Editing an antibody against ErpA

A tyrosine on a beta strand offers both an aromatic ring and a hydroxyl at this site on ErpA, the iron-sulfur cluster insertion protein of Xanthomonas campestris pv. campestris. Around it lie acidic side chains, hydrophobic patches and a pair of glycines. The binder is an antibody Fv with a heavy chain (HC) and a light chain (LC). Every verdict on binding, like every structure here, comes from prediction rather than measurement.

Target: MSTLVSLPTAAPAPDYQSIDRPLNFSNAAAAKVRELIQEEGNAELALRVYIQGGGCSGFQYGFEFDENRAEDDLAVATDGVTLLVDPLSLQYLMGAEVDYTESLTGAQFVIRNPNAKTTCGCGSSFSV

Starting design: VH: QVQLVQSGAEVKKPGASVKVSCKASGYRLASRKLNWVRQAPGQGLEWMGEINPLLGSPYYDEKFQGRVTMTRDTSISTAYMELSRLRSDDTAVYYCARAQAGDYGTLDYWGQGTTVTVSS VL: DIQMTQSPSFLSASVGDRVTITCRASQSVLGYLAWYQQKPEKAPKRLIYKASTLDSGVPSRFSGSGSGTEFTLTISSLQPEDFATYYCQQVFFRPYTFGQGTKLEIK

The two are predicted to dock like this:
Amino acid sequence: MSTLVSLPTAAPAPDYQSIDRPLNFSNAAAAKVRELIQEEGNAELALRVYIQGGGCSGFQYGFEFDENRAEDDLAVATDGVTLLVDPLSLQYLMGAEVDYTESLTGAQFVIRNPNAKTTCGCGSSFSV
Amino acid sequence: QVQLVQSGAEVKKPGASVKVSCKASGYRLASRKLNWVRQAPGQGLEWMGEINPLLGSPYYDEKFQGRVTMTRDTSISTAYMELSRLRSDDTAVYYCARAQAGDYGTLDYWGQGTTVTVSS
Amino acid sequence: DIQMTQSPSFLSASVGDRVTITCRASQSVLGYLAWYQQKPEKAPKRLIYKASTLDSGVPSRFSGSGSGTEFTLTISSLQPEDFATYYCQQVFFRPYTFGQGTKLEIK
């Protein structure tokens, strides 16, 4: 179950994006992060998602652990695991879902981003 | 009291390899990205790459691809940078530095540096 | 790769002066820029991150500004301990490139 925090007021997004959650954190991703946190032995860790430049489409998604939370971070909790995003990155991630997939080619965190105009085949790069 | 303590100075011949260690204390090595940066004598700072404990593979600057390997051993809180096929222009001070989360890699704590001298 | 160009490369100033160092990126890095101070034979020390956020323990005479492609570091009243080399670094595009440095010396 995800716990939302309030966002600053802005012009209304489409109903779908403005209803419940500025950012979604799937059960699969939360379960994977919990597993990794347990291996590290640090209950303070959260998953941080962010945007960086580069990649085949001009922007990339980034993921890192963070044991700290800035006052202006958005925090979303799913099954006791916290996802963090800074306000600048959130502008590019509004309404997105952080997920985790496993396949024959590997396992990875992925972003399903309604704001992306293009996405690379792996889902790790996009343009707006 | 975050600290990064690096291994001592090295003198190497061209064609050899060097492995610099970086021991972290005051935080859990696996909780943050770690960068490697070098500085040739009298020159500026040069970013070499990063290791992200969440991801399986490090990211290297293209100029070091094929020669650099960045690893870590979280059981002893130590990161390593190995540079192979050394040349005289690899003479530099090598730094490990911790990336602050949410800043995409700005470096909040630095090791003291390891001088590597490559000479015939 | 993003080129980071600092101006000036060398600056001579007196204690008490106000100094400004600029950093220009070859394309927008938004606000993902840091400033470092490095003294001889020492590791760099971060002064500013996210373009304008002062690191803890850094004196208030240091300030940073800018976004996109142009950034400045200002020292409002130069102190003897401020004579050092200053670097900007962008951290939006990998590789996270540094500027070439600005050496600040006593006049």

Binder residues carry HC or LC, and all other residues are the target's. Numbering runs sequentially along each chain, not by an antibody scheme. Each variant is made from, and compared with, the best design so far, called the parent.

Problem. HC R32H replaces a CDR-H1 arginine that forms a salt bridge with target Asp66. If only variants that improve predicted binding are kept, does this one qualify?

Solution. It doesn't; predicted binding is flat, and the parent stays. The pose shifts, and the histidine only grazes Asn68. Hydrogen bonds to Tyr50 and Phe63 go, perhaps offset by new packing on Glu40 and Glu67.

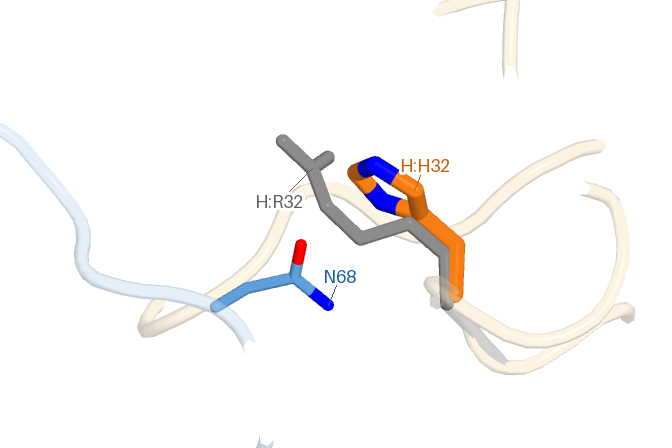
HC R32H near target Asn68, with the old binder laid onto the new pose, the old side chain gray, the new one orange and target residues blue. Here and below, any dashes link polar atoms that lie close in one sampled model; the description keeps to bonds found in a majority of the models.

Problem. HC R28S removes a CDR-H1 arginine that hydrogen-bonds to the Glu40 backbone and rests against Asn42. Is the variant predicted to bind less well than the parent?

Solution. No, it is predicted to bind better and becomes the parent. The serine merely brushes Asn42 and Glu67, while HC Ser31 gains a hydrogen bond to Glu67. A smaller side chain may let the loop settle more favorably.

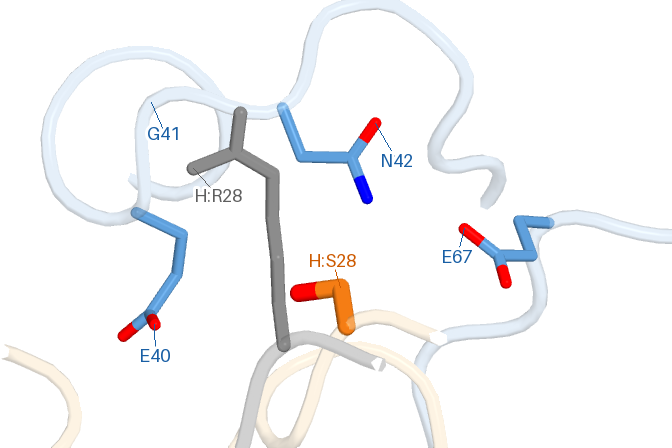
HC R28S with target Glu40, Asn42 and Glu67.

Problem. HC Y104V + LC F93S changes a CDR-H3 tyrosine that lies against Tyr50 and hydrogen-bonds to Ser89, and a CDR-L3 phenylalanine covering Gly53 and Gly54. Estimate whether this improves, impairs or maintains binding.

Solution. It is predicted to impair binding and is dropped. Valine still meets Tyr50 but cannot bond to Ser89. Serine bonds to the Gly53 backbone but leaves Gly54, and HC Asp103 comes close to the like-charged Asp86. Lost aromatic surface or repulsion could be responsible, and neither edit can be singled out.

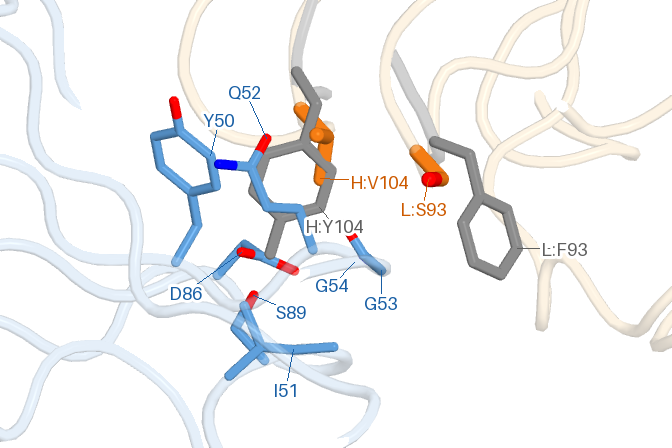
HC Y104V + LC F93S with target Tyr50, Gly53, Gly54, Asp86 and Ser89.

Problem. HC A101L + LC R94F replaces a CDR-H3 alanine touching Asp66 and a CDR-L3 arginine that skims Gln52 and Gln60. Is binding lost?

Solution. No, modelled binding is preserved, and the parent stands. In a shifted pose, leucine meets Glu64 and Phe65, while phenylalanine lies on Gln60 and forms a backbone hydrogen bond with Gly53. HC Ser31 trades Glu67 for Glu40, so gains and losses may cancel.

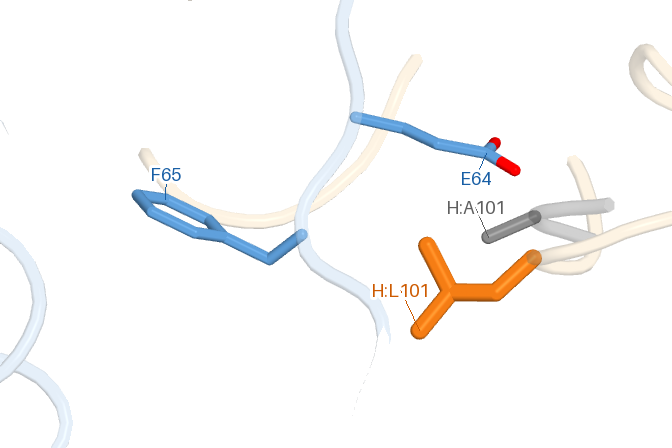
HC A101L with target Glu64 and Phe65, the old binder laid onto the new pose.

Problem. HC A30S adds a hydroxyl to a CDR-H1 alanine resting on Glu40, in a target helix. Does it qualify as an improvement?

Solution. It doesn't; computed binding is level, and the edit is set aside. Serine sits against Glu40 much as alanine does, which may be why little changes.

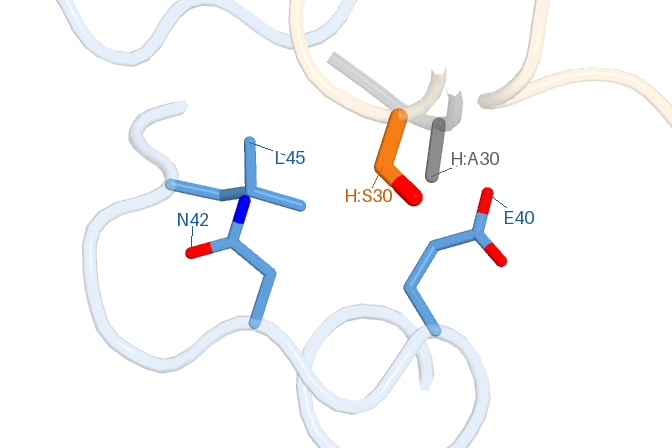
HC A30S with target Glu40, Asn42 and Leu45.

Problem. HC L54I + HC Y104L alters a CDR-H2 leucine lying along Phe63, Glu64 and Phe65, and the tyrosine contacting Tyr50 and Ser89. Does this variant bind less well than the parent?

Solution. No, it is expected to bind about as well, and the parent remains. Isoleucine keeps both target phenylalanines, and the new leucine touches Tyr50 and Gln52. Similar hydrophobic bulk seems enough to maintain these patches.

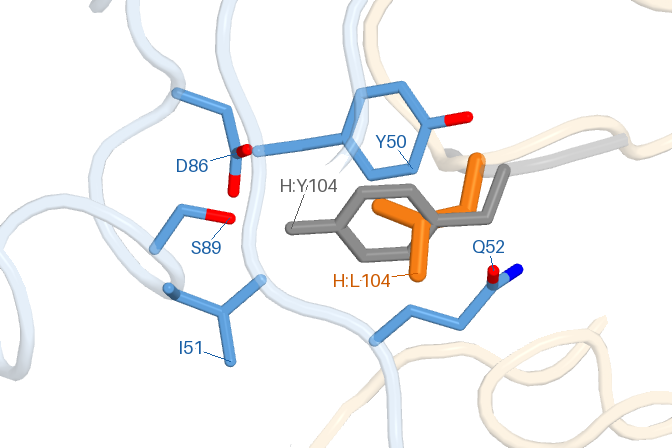
HC Y104L with target Tyr50, Gln52 and Ser89.

Problem. HC S31I replaces the CDR-H1 serine that touches and hydrogen-bonds to Glu67. Estimate whether binding rises, falls or holds.

Solution. It is predicted to hold, so the parent is unchanged. Isoleucine nestles against Glu40, Leu45 and Phe65, and HC Arg32 moves its salt bridge from Asp66 to Glu67. The new packing may just repay the lost polar contacts.

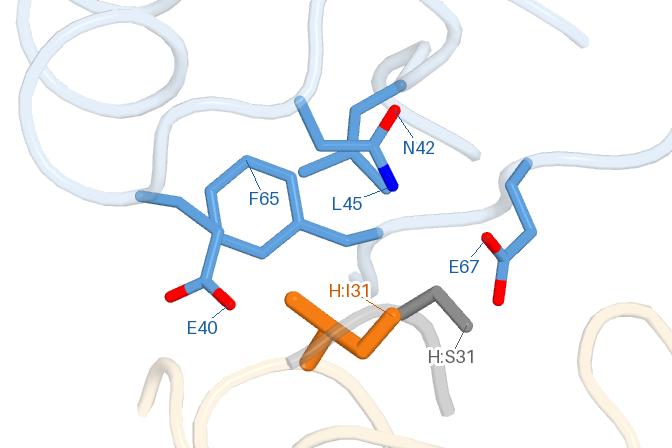
HC S31I with target Glu40, Leu45, Phe65 and Glu67.

Problem. HC P53M + LC Y32V changes a CDR-H2 proline in faint contact with Glu40 and Phe65, and a CDR-L1 tyrosine that leans on Leu88 and hydrogen-bonds to Ser89. Is binding lost?

Solution. No, it is preserved in the prediction, though neither edit is kept. Methionine only grazes Phe65, and valine scarcely reaches Leu88. The tyrosine's bonds to Ser89 appear dispensable, at least in this pairing.

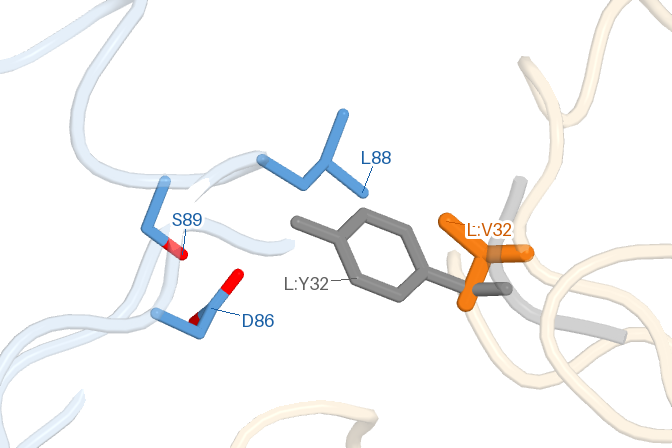
LC Y32V with target Asp86, Leu88 and Ser89.

Problem. HC S31I + HC R32Y replaces the serine bonded to Glu67 and the arginine that pairs with Asp66 and hydrogen-bonds to Asn68. With room only for improvements, does this pair qualify?

Solution. It qualifies; predicted binding goes up, and both edits enter the parent. Isoleucine contacts Leu45, while tyrosine lies against Glu67 and hydrogen-bonds to it. Since HC S31I alone is neutral, the tyrosine seems to make the difference, perhaps by restoring the Glu67 bond that the serine supplied. Whether it needs the isoleucine is untested.

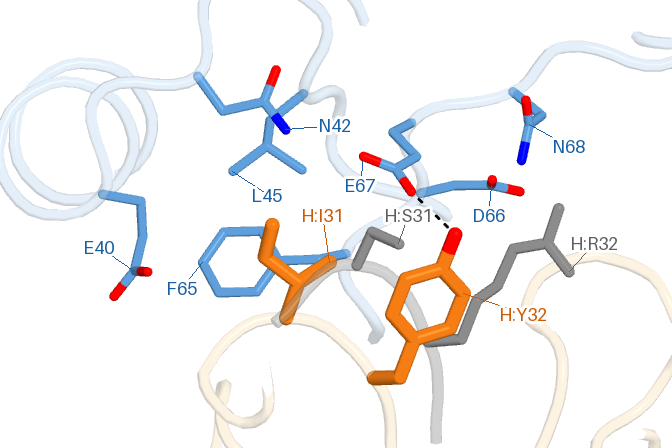
HC S31I + HC R32Y with target Leu45, Asp66, Glu67 and Asn68.

Problem. HC A30K + HC K33M changes an alanine now just brushing Glu40 and Phe65, and a CDR-H1 lysine with a hydrogen bond to Tyr50 and a salt bridge to Glu64. Does the variant bind less well than the parent?

Solution. Yes, less well by prediction, and it is dropped. The new lysine pairs with Glu40, but methionine offers Glu64 only packing and has no bond to Tyr50. The new bridge probably cannot replace these polar links, although the edits are not tested separately.

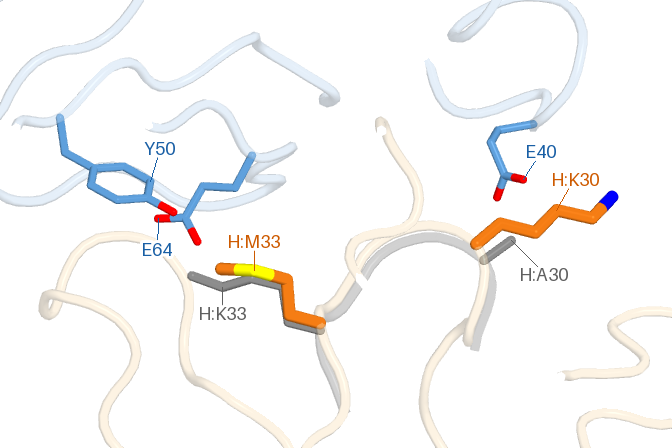
HC A30K + HC K33M with target Glu40, Tyr50 and Glu64.

Problem. LC F92T replaces a CDR-L3 phenylalanine that spreads over Ile51, Gln52, Gly53 and Phe59 and bonds to Gly53 backbone to backbone. Estimate whether it improves, impairs or maintains binding.

Solution. It is predicted to impair binding severely, so phenylalanine stays. Threonine keeps the backbone bond but none of the packing, and HC Tyr32 loses hold of Glu67. Glycine leaves the target backbone open to a broad ring, a surface that threonine is probably too small to cover.

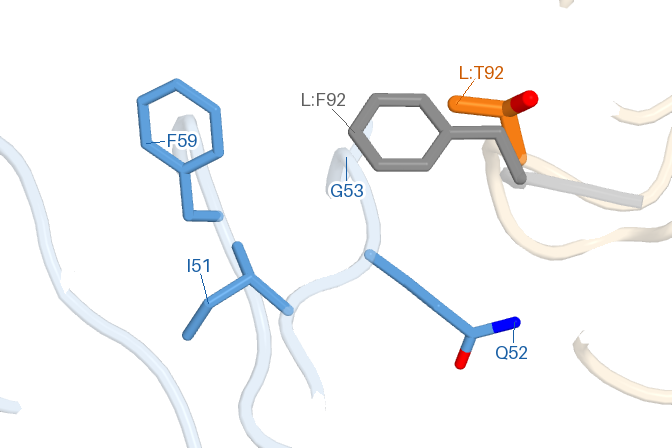
LC F92T with target Ile51, Gln52, Gly53 and Phe59.

Problem. HC G102R puts a long, charged side chain on a CDR-H3 glycine whose backbone hydrogen-bonds to Glu64. Is binding lost?

Solution. No, computed binding is preserved, and the parent stands. Arginine reaches Arg48, Asn68 and Ala70 without forming a salt bridge. The backbone of HC Ala101 takes over the bond to Glu64, which may cushion the change.

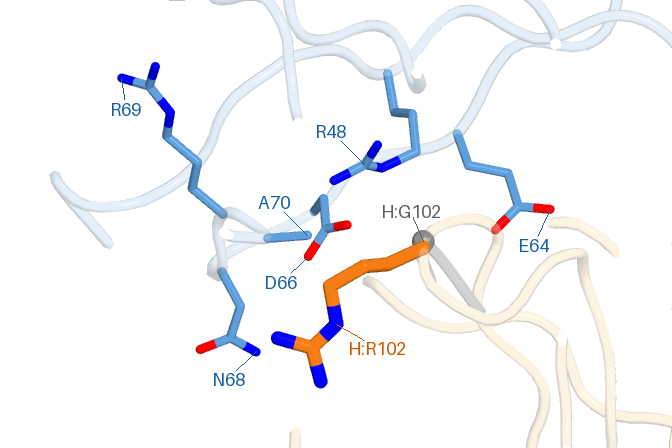
HC G102R with target Arg48, Glu64, Asn68 and Ala70.

Problem. HC Y104R replaces the tyrosine that, in this parent, touches and hydrogen-bonds to Asp86. Only a gain earns a place, so does it qualify?

Solution. It does; predicted binding rises slightly, and this becomes the parent. Arginine forms a salt bridge with Asp86, lies along Tyr50, and hydrogen-bonds to Ser89 and the Ile51 backbone. It plausibly combines the packing that tyrosine or leucine can offer with a charge suited to the aspartate.

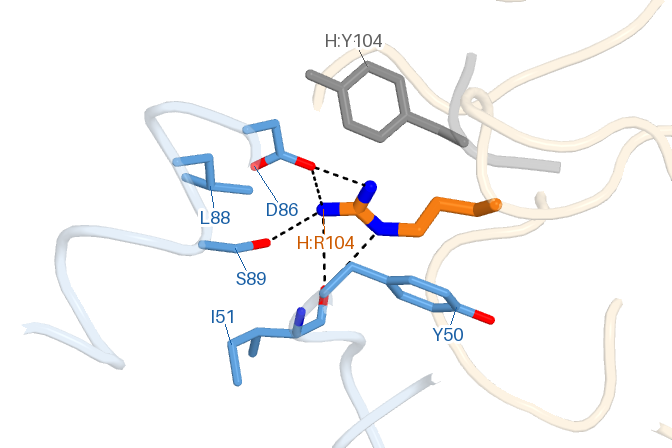
HC Y104R with target Tyr50, Ile51, Asp86 and Ser89.

Problem. HC A101D changes the alanine tucked against Glu64 and Asp66. Does the variant bind less well than the parent?

Solution. Yes, modelled binding is weaker, and the edit is discarded. Aspartate leaves both residues and only skims Asn68, while CDR-H1 loses contacts with Leu45 and Glu67. A carboxylate is probably unwelcome between two target acids.

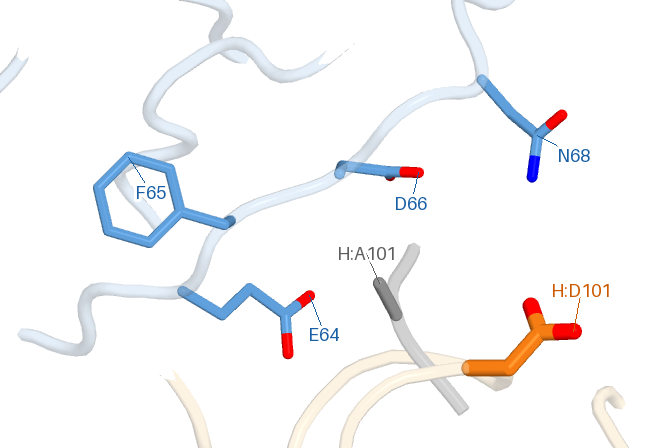
HC A101D with target Glu64, Asp66 and Asn68.

Problem. HC A30T enlarges the alanine that lightly touches Glu40 and Phe65. Estimate whether binding strengthens, weakens or holds.

Solution. It is expected to hold, and the parent remains. Threonine hydrogen-bonds to Glu40, but HC Ile31 slips off Phe65, possibly an even exchange.

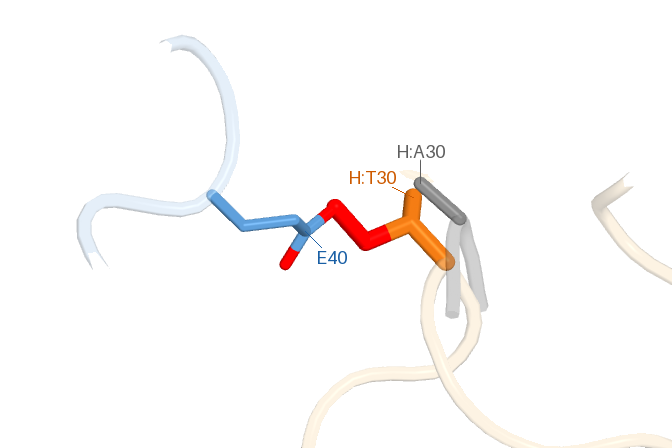
HC A30T with target Glu40.

Problem. HC A30R replaces that same alanine at the edge of Glu40 and Phe65. Is binding lost?

Solution. No, a slight gain is predicted, and the edit joins the parent. Arginine forms a salt bridge with Glu40 while the other contacts stay in place. Adding a charge pair without disturbing its neighbors is the likely benefit.

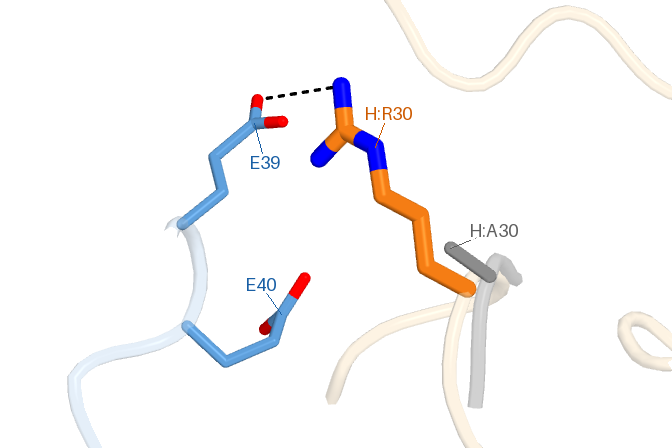
HC A30R with target Glu39 and Glu40.

Problem. HC R30S exchanges the arginine paired with Glu40 for serine. If only better binders are taken forward, does it qualify?

Solution. It doesn't; predicted binding is about flat, so arginine stays. Serine hydrogen-bonds to Glu40 instead, which suggests that the salt bridge has only a narrow advantage over a small polar contact.

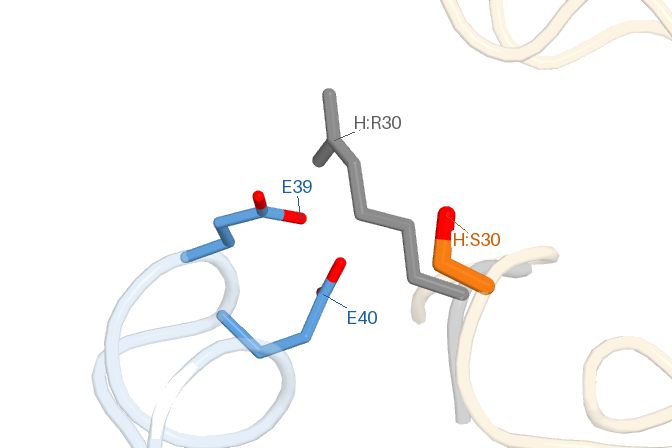
HC R30S with target Glu39 and Glu40.

Problem. HC A101N puts an amide in place of the alanine against Glu64 and Asp66. Does this variant bind less well than the parent?

Solution. Yes, computed binding falls, and alanine is retained. Asparagine touches Glu64 and bonds to the Phe65 backbone, but HC Ile31 loses Glu40 and Phe65, and HC Tyr32 loses its bond to Glu67. Asparagine is uncharged and leucine is tolerated in a paired edit, so the trouble may be a polar group unsettling CDR-H1, more than charge or size alone.

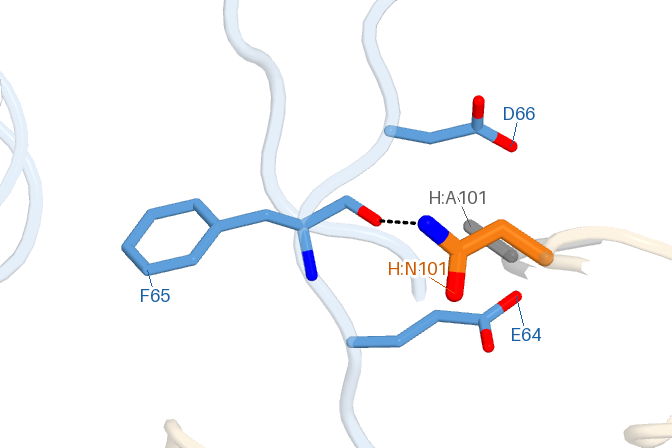
HC A101N with target Glu64, Phe65 and Asp66.

Problem. HC R30Y swaps the arginine bridging to Glu40 for tyrosine. Estimate whether this improves, impairs or maintains binding.

Solution. It is predicted to impair binding, and the parent stands. Tyrosine rests on Glu40 without a polar bond. Since serine manages without the salt bridge, the cost may come from a bulky ring that offers the acid little in return.

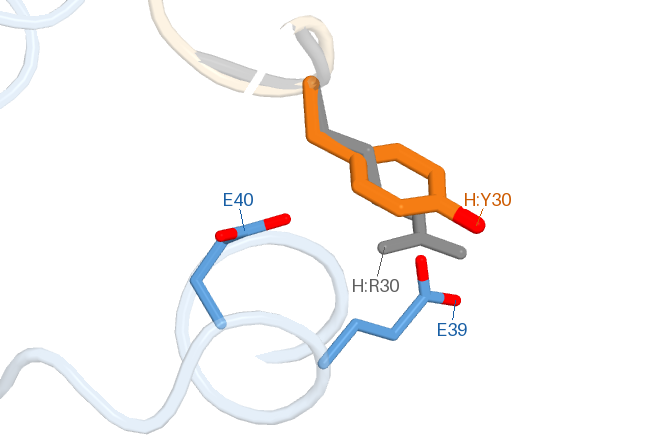
HC R30Y with target Glu39 and Glu40.

The best design overall carries HC R28S + HC A30R + HC S31I + HC R32Y + HC Y104R, with the LC unchanged. It is predicted to bind far better than the starting design, and its interface is modelled with confidence.

Final design: VH: QVQLVQSGAEVKKPGASVKVSCKASGYSLRIYKLNWVRQAPGQGLEWMGEINPLLGSPYYDEKFQGRVTMTRDTSISTAYMELSRLRSDDTAVYYCARAQAGDRGTLDYWGQGTTVTVSS VL: DIQMTQSPSFLSASVGDRVTITCRASQSVLGYLAWYQQKPEKAPKRLIYKASTLDSGVPSRFSGSGSGTEFTLTISSLQPEDFATYYCQQVFFRPYTFGQGTKLEIK

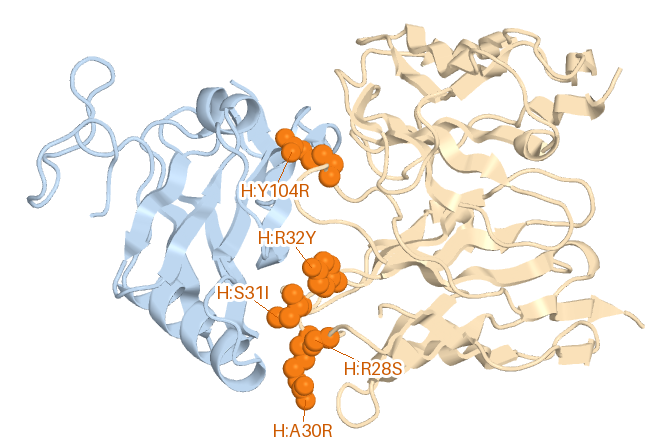
The whole final complex, with the target pale blue, the binder pale orange and the side chains that differ from the start as orange spheres.

Against this target, the predictions favor positive charges placed at particular acids: HC Lys33 at Glu64 and Tyr50 and, for slight gains, HC Arg104 at Asp86 and HC Arg30 at Glu40. Arginine is not favored everywhere. It adds nothing at HC position 102, small HC Ser28 is preferred to it, and so is HC Tyr32 on Glu67 when paired with hydrophobic HC Ile31 on Leu45 and Phe65.

They also favor keeping the packing along the target strands, most clearly the ring of LC Phe92 over Ile51 to Gly53, along with an aliphatic residue at HC position 54 against Phe63 and Phe65, and nonpolar HC Ala101. They argue against shrinking LC Phe92 to threonine, placing aspartate or asparagine at HC position 101, or placing tyrosine at HC position 30. On the evidence of paired edits, they also disfavor moving the charge of HC Lys33 to HC position 30, or shrinking HC position 104 and LC Phe93 together.